Client: The target is a DUF3830 family protein.

Target sequence: MTERNLYLKFVEADVQGIISLYWDNAPETCKAIWGALEKPIRWPATHAMFSGPEIMMGLPEEARNFDPTALPPENQTVLPEVGEVLWFYQPKNFFKIDPSEFWEIGLFYGVGGRTFGPTGWIPCTYFGRMTHNLDAVAEQCRLIRTEGAKVVEIGRVA

Starting minibinder: GMLEDLKEFTKDVREKIEEAVEKGEDLVETGEEAFEDYKEEITEKYSEEDADILLYEGFKIISAFVNRPHDLEKRDKLVQNWLDAFENL

Consultant: None of these binders has been made or tested; all structures and binding effects are predictions.

Client: Should the binder change Leu89Trp go into affinity maturation?

Consultant: Optional; predicted binding seems unaffected. Either side chain at the binder's end rests against target Ile97, so extra bulk apparently adds little. The start remains the running best.

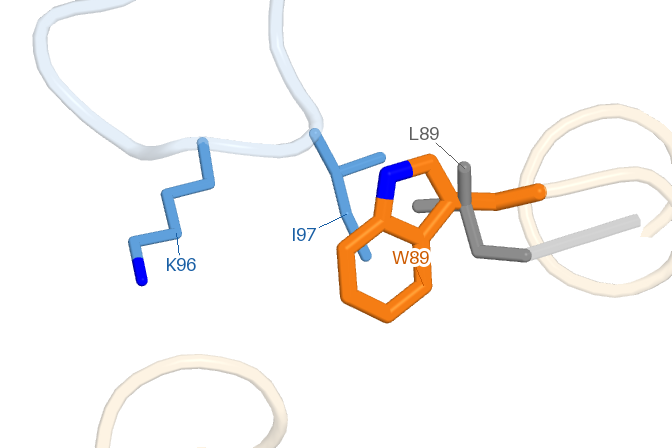
Leu89Trp beside target Lys96 and Ile97, with the old side chain gray, the new orange and target residues blue. In every panel, a dashed line is a polar contact in that particular model; the text goes by what most predictions agree on, which may be fewer bonds.

Client: What is the net effect of Pro69Ser?

Consultant: None is predicted, so proline stays. This loop position loses most of its contact with target Gly148, while binder His70 gains a possibly compensating hydrogen bond to target Glu147's backbone.

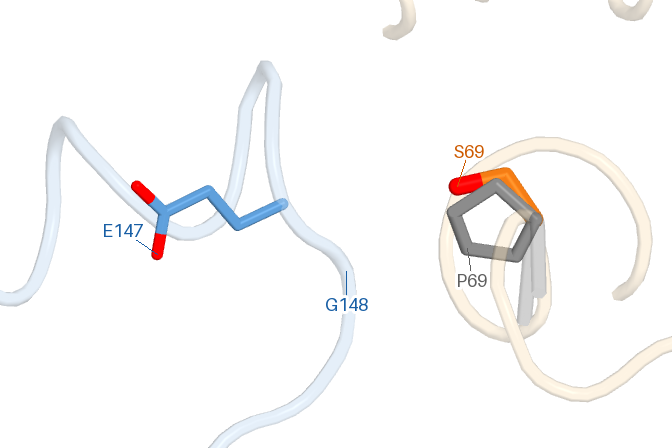
Pro69Ser beside target Glu147 and Gly148.

Client: Is the Leu27Gln, Val28Lys, Phe59Met variant stronger than the running best?

Consultant: No, it is predicted to be weaker. Gln27 preserves leucine's contacts, but Lys28 brings positive charge near target Arg145, and Met59 lacks phenylalanine's contact with target Met49. Binder Glu32 and Glu36 also let go of target Phe50. Repulsion may contribute, though no change is isolated.

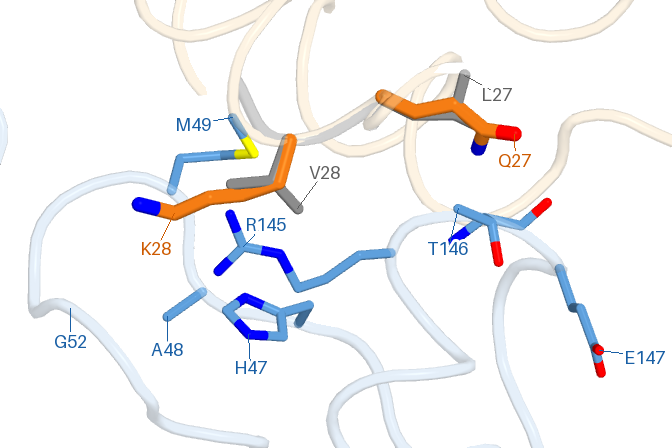
Val28Lys and Leu27Gln near target His47, Met49, Arg145 and Thr146.

Client: Should Val28Asp go forward?

Consultant: No; it seems to undermine predicted binding severely. Valine, in the second helix, sits against target His47 and Arg145, whereas the variant has no reliable placement. Burying a charge may cost more than nearby arginine repays.

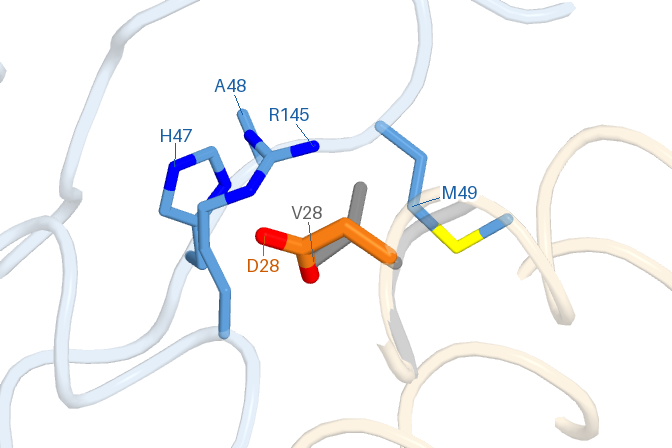
Val28Asp overlaid on the earlier pose, near target His47, Met49 and Arg145.

Client: What does Val28Tyr do overall?

Consultant: It brings a large predicted loss, again without a trustworthy bound structure. The space beside target His47 and Arg145 probably suits compact, nonpolar valine and cannot accommodate a ring.

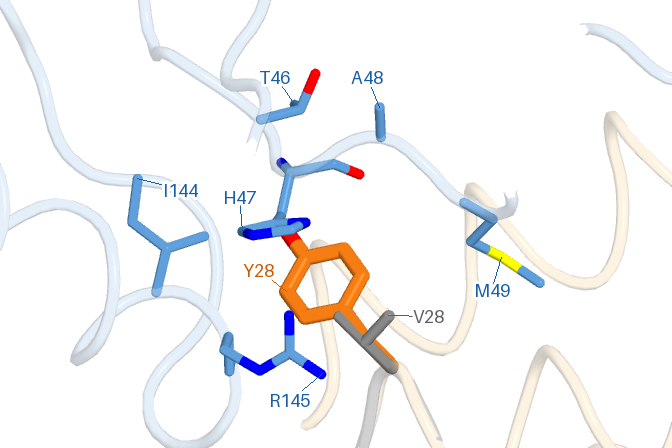
Val28Tyr overlaid on the earlier pose, near target His47, Ile144 and Arg145.

Client: Is Asn67Tyr a stronger binder?

Consultant: No, it is modelled as equivalent, so asparagine stays. In the third helix, tyrosine gives up a hydrogen bond to target His47's backbone but reaches target Met56, perhaps an even trade. The backbone bond to target Ala149 survives.

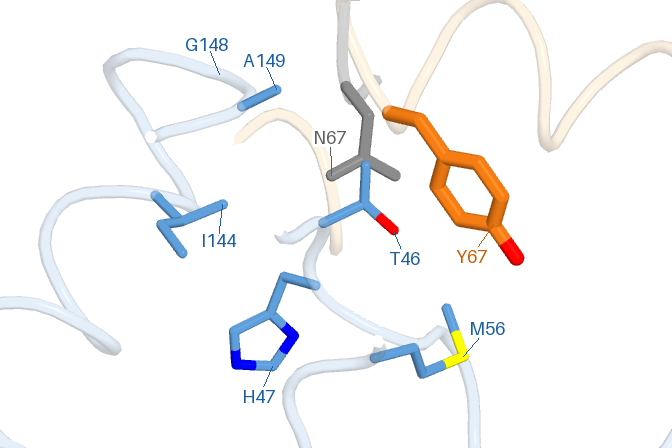
Asn67Tyr among target Thr46, His47, Met56 and Ala149.

Client: Should Asp26Asn, Phe86Tyr and Leu89Lys advance together?

Consultant: No; predicted binding falls sharply. Neutral Asn26 loses the salt bridge to target Arg145. Tyr86 and Lys89 give up nonpolar contact with target Ile97, although the lysine hydrogen-bonds to its backbone. Any of these losses could matter.

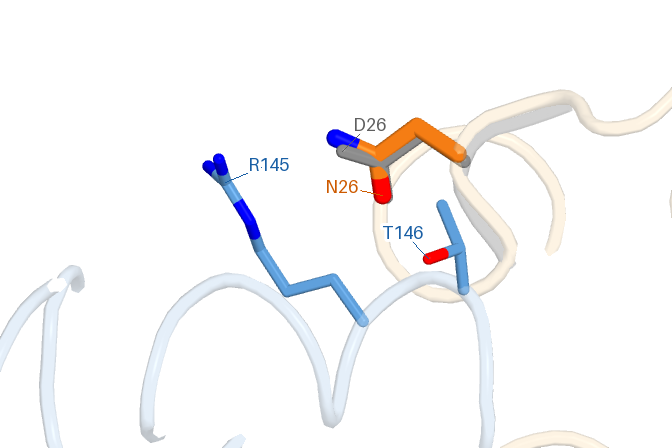
Asp26Asn beside target Arg145 and Thr146.

Client: What is the net effect of Glu32Phe?

Consultant: A large computed loss. This second-helix glutamate lies against target Met49 and Phe50 and hydrogen-bonds to the latter's backbone. Phenylalanine still touches Phe50 but cannot make that bond, a likely reason for the drop.

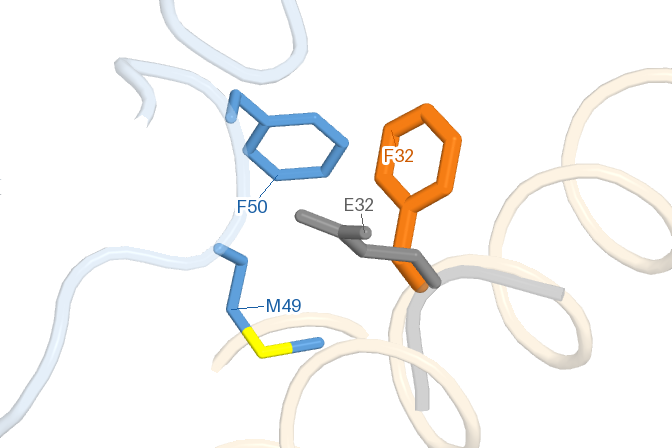
Glu32Phe beside target Met49 and Phe50.

Client: Does Glu8Asp bind more strongly?

Consultant: No, it is predicted to be equivalent and is left out. Neither acid makes lasting target contact from this first-helix position.

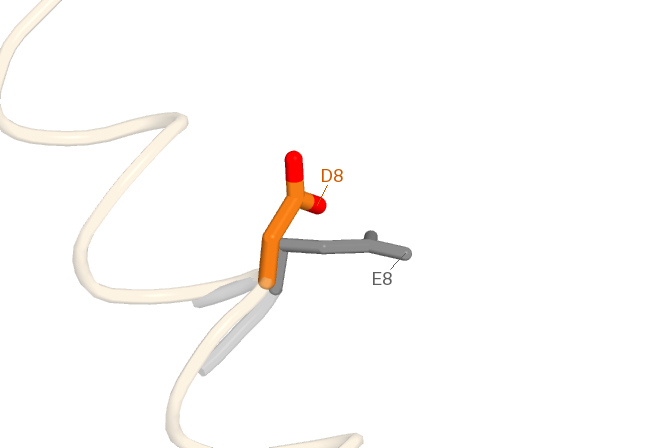
Glu8Asp, with no target residue close enough to draw.

Client: Should Ile62Ala go into affinity maturation?

Consultant: Yes; it seems to boost predicted binding and joins the running best. Both residues touch target Met49 from the third helix, so contacts alone don't explain the gain. Alanine may leave the methionine more room.

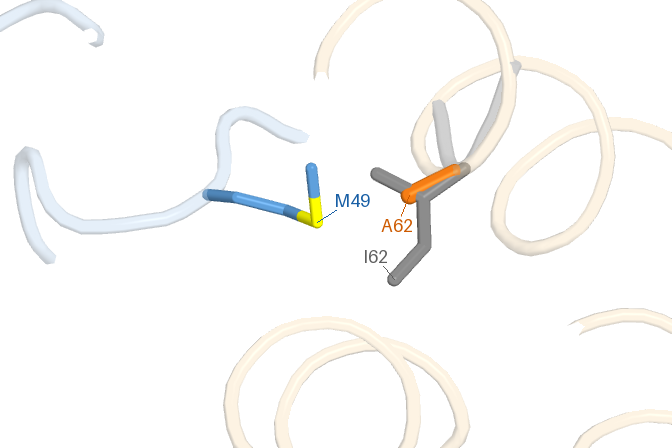
Ile62Ala beside target Met49.

Client: What is the net effect of adding Gly24Ala?

Consultant: A large predicted loss. The loop glycine only grazes target Thr146, but with alanine the binder shifts and its Val28 loses contact with target Met49. The loop may need a backbone shape that favors glycine.

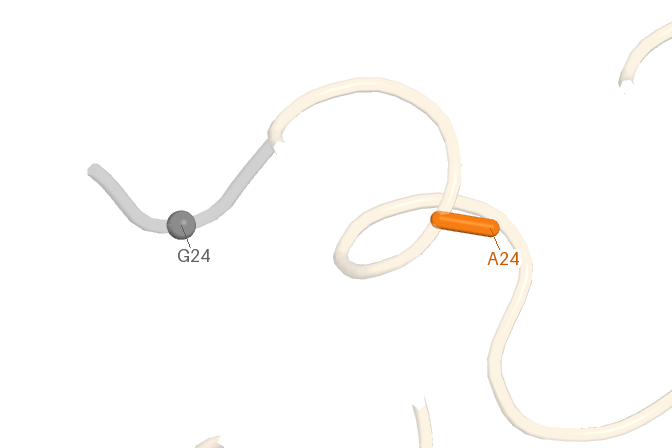
Gly24Ala, with the old binder overlaid on the new pose and no target residue close enough to draw.

Client: Is Arg68Tyr stronger than the running best?

Consultant: Yes, it is predicted to be stronger, and is kept alongside Ile62Ala. The loop arginine has no stable partner on the target, whereas tyrosine settles against target Thr46 and Ala149. Its flat ring plausibly covers these small residues well.

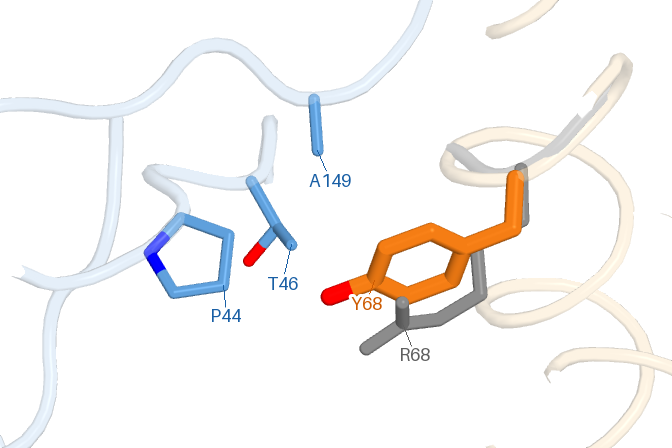
Arg68Tyr near target Pro44, Thr46 and Ala149.

Client: Should Ser63Met go forward?

Consultant: Optional; computed binding seems unchanged, so serine stays. Serine brushes target Met49 from the third helix, and methionine packs against both it and target Ala48, without evident benefit.

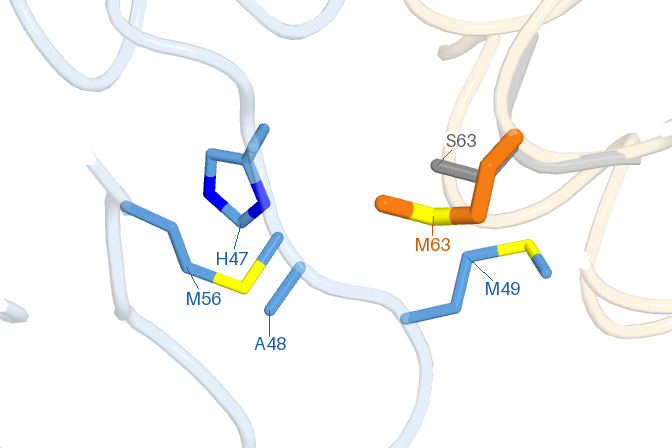
Ser63Met near target His47, Ala48, Met49 and Met56.

Client: What does Phe35Leu do on balance?

Consultant: No net effect is predicted, and the running best stands. Phenylalanine meets target Phe50 from the second helix; leucine does too, adding target Met49. A ring seems unnecessary here.

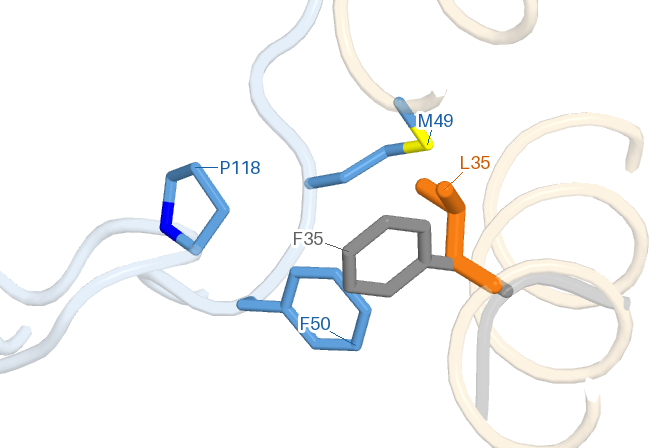
Phe35Leu near target Met49, Phe50 and Pro118.

Client: Is Leu55Phe a stronger binder?

Consultant: No, it is modelled as equivalent, leaving the running best unchanged. Both side chains merely skim target Pro118 from the third helix.

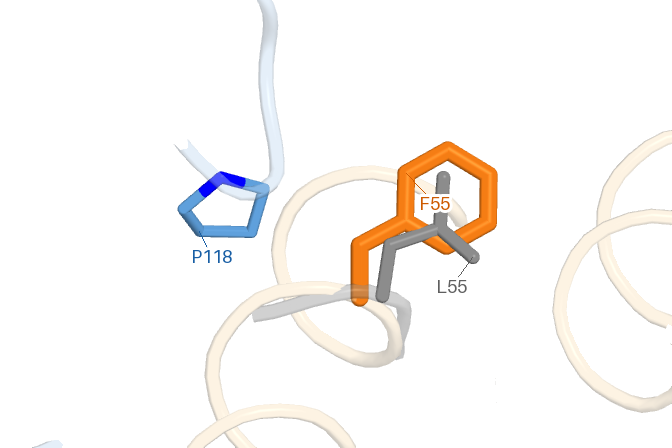
Leu55Phe beside target Pro118.

Client: Should Asp26Tyr, Asp52Ser and Tyr68Ser advance together?

Consultant: No; they seem to undermine predicted binding badly. Tyr26 touches target Arg145 without the salt bridge, Ser52 loses a faint contact with target Thr119, and Ser68 leaves target Thr46 and Ala149. The lost bridge and ring packing are plausible causes, but this trial cannot separate them.

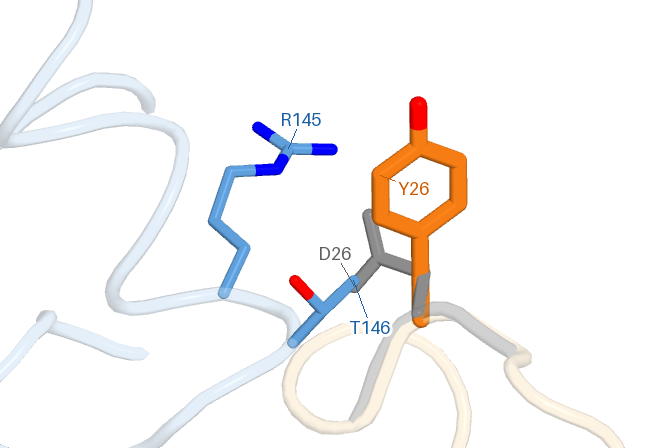
Asp26Tyr beside target Arg145 and Thr146.

Client: What is the net effect of Glu32Trp, Asn67Gln and Lys74Trp?

Consultant: A large predicted loss. Trp32 forfeits the hydrogen bond to target Phe50, Gln67 those to target His47 and Ala149, and Trp74 a glancing contact with target Pro44. The resemblance to Glu32Phe makes binder position 32 a suspect, without clearing the others.

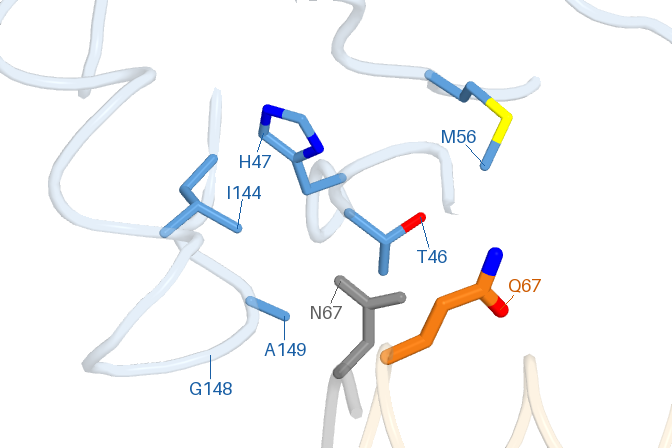
Asn67Gln among target Thr46, His47 and Ala149.

Client: Is the Phe35Leu, Leu55Phe, Glu57Ala variant stronger than the running best?

Consultant: Yes, it is predicted to be stronger, and all three are kept. Leu35 adds target Met49, Phe55 now presses on target Pro118, and Ala57 largely withdraws from target Ile97. Binder Tyr56 gains target Ile97, Pro118 and Thr119, although binder Lys60 loses its salt bridge to target Asp98 and binder Ala62 leaves Met49. The first two changes are neutral separately and Glu57Ala never appears alone, so the gain may come from it or from the combination.

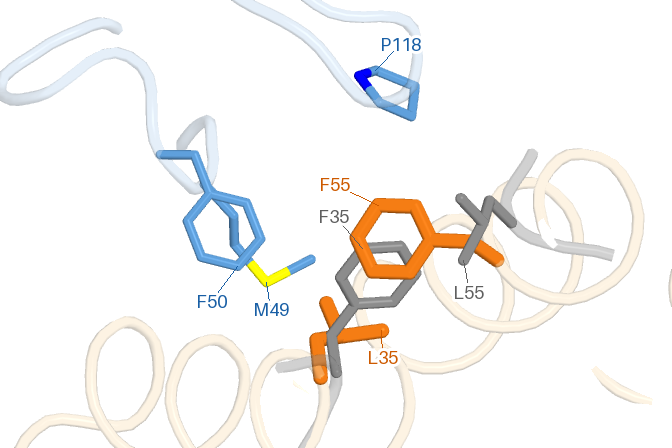
Phe35Leu and Leu55Phe near target Met49, Phe50 and Pro118.

Client: Which design is best overall?

Consultant: The one carrying Phe35Leu, Leu55Phe, Glu57Ala, Ile62Ala and Arg68Tyr. It is predicted to bind far better than the start, with a confidently modelled interface.

Its sequence: GMLEDLKEFTKDVREKIEEAVEKGEDLVETGEEALEDYKEEITEKYSEEDADILFYAGFKIASAFVNYPHDLEKRDKLVQNWLDAFENL

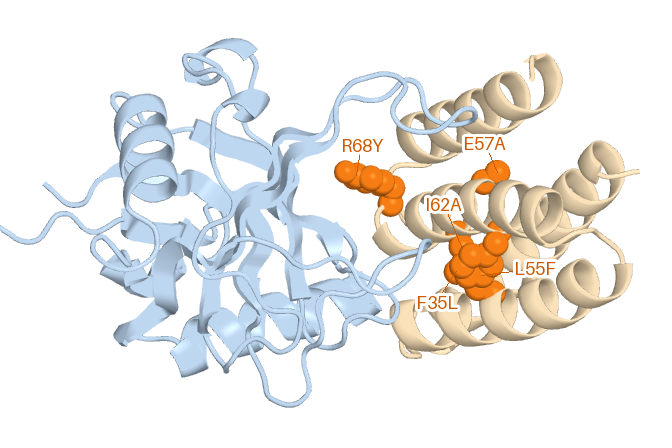
The final complex, target pale blue and binder pale orange, with side chains that differ from the start as orange spheres.

Client: What does this target want from a binder?

Consultant: The predictions favor nonpolar cover for target Met49, Phe50 and Pro118, supplied by binder Leu35, Phe55 and Phe59, with a small residue at binder position 62. Binder Tyr56, Trp82, Phe86 and Leu89 gather around target Ile97, and the ring of binder Tyr68 covers target Thr46 and Ala149.

They also favor well-placed acids: binder Asp26 pairing with target Arg145, though it is never changed alone, and binder Glu32 bonding to target Phe50's backbone. On the binder, they argue against charge or bulk at Val28, aromatics at Glu32, and replacing Gly24 with even alanine. Added contact alone, as with Ser63Met, need not improve predicted binding.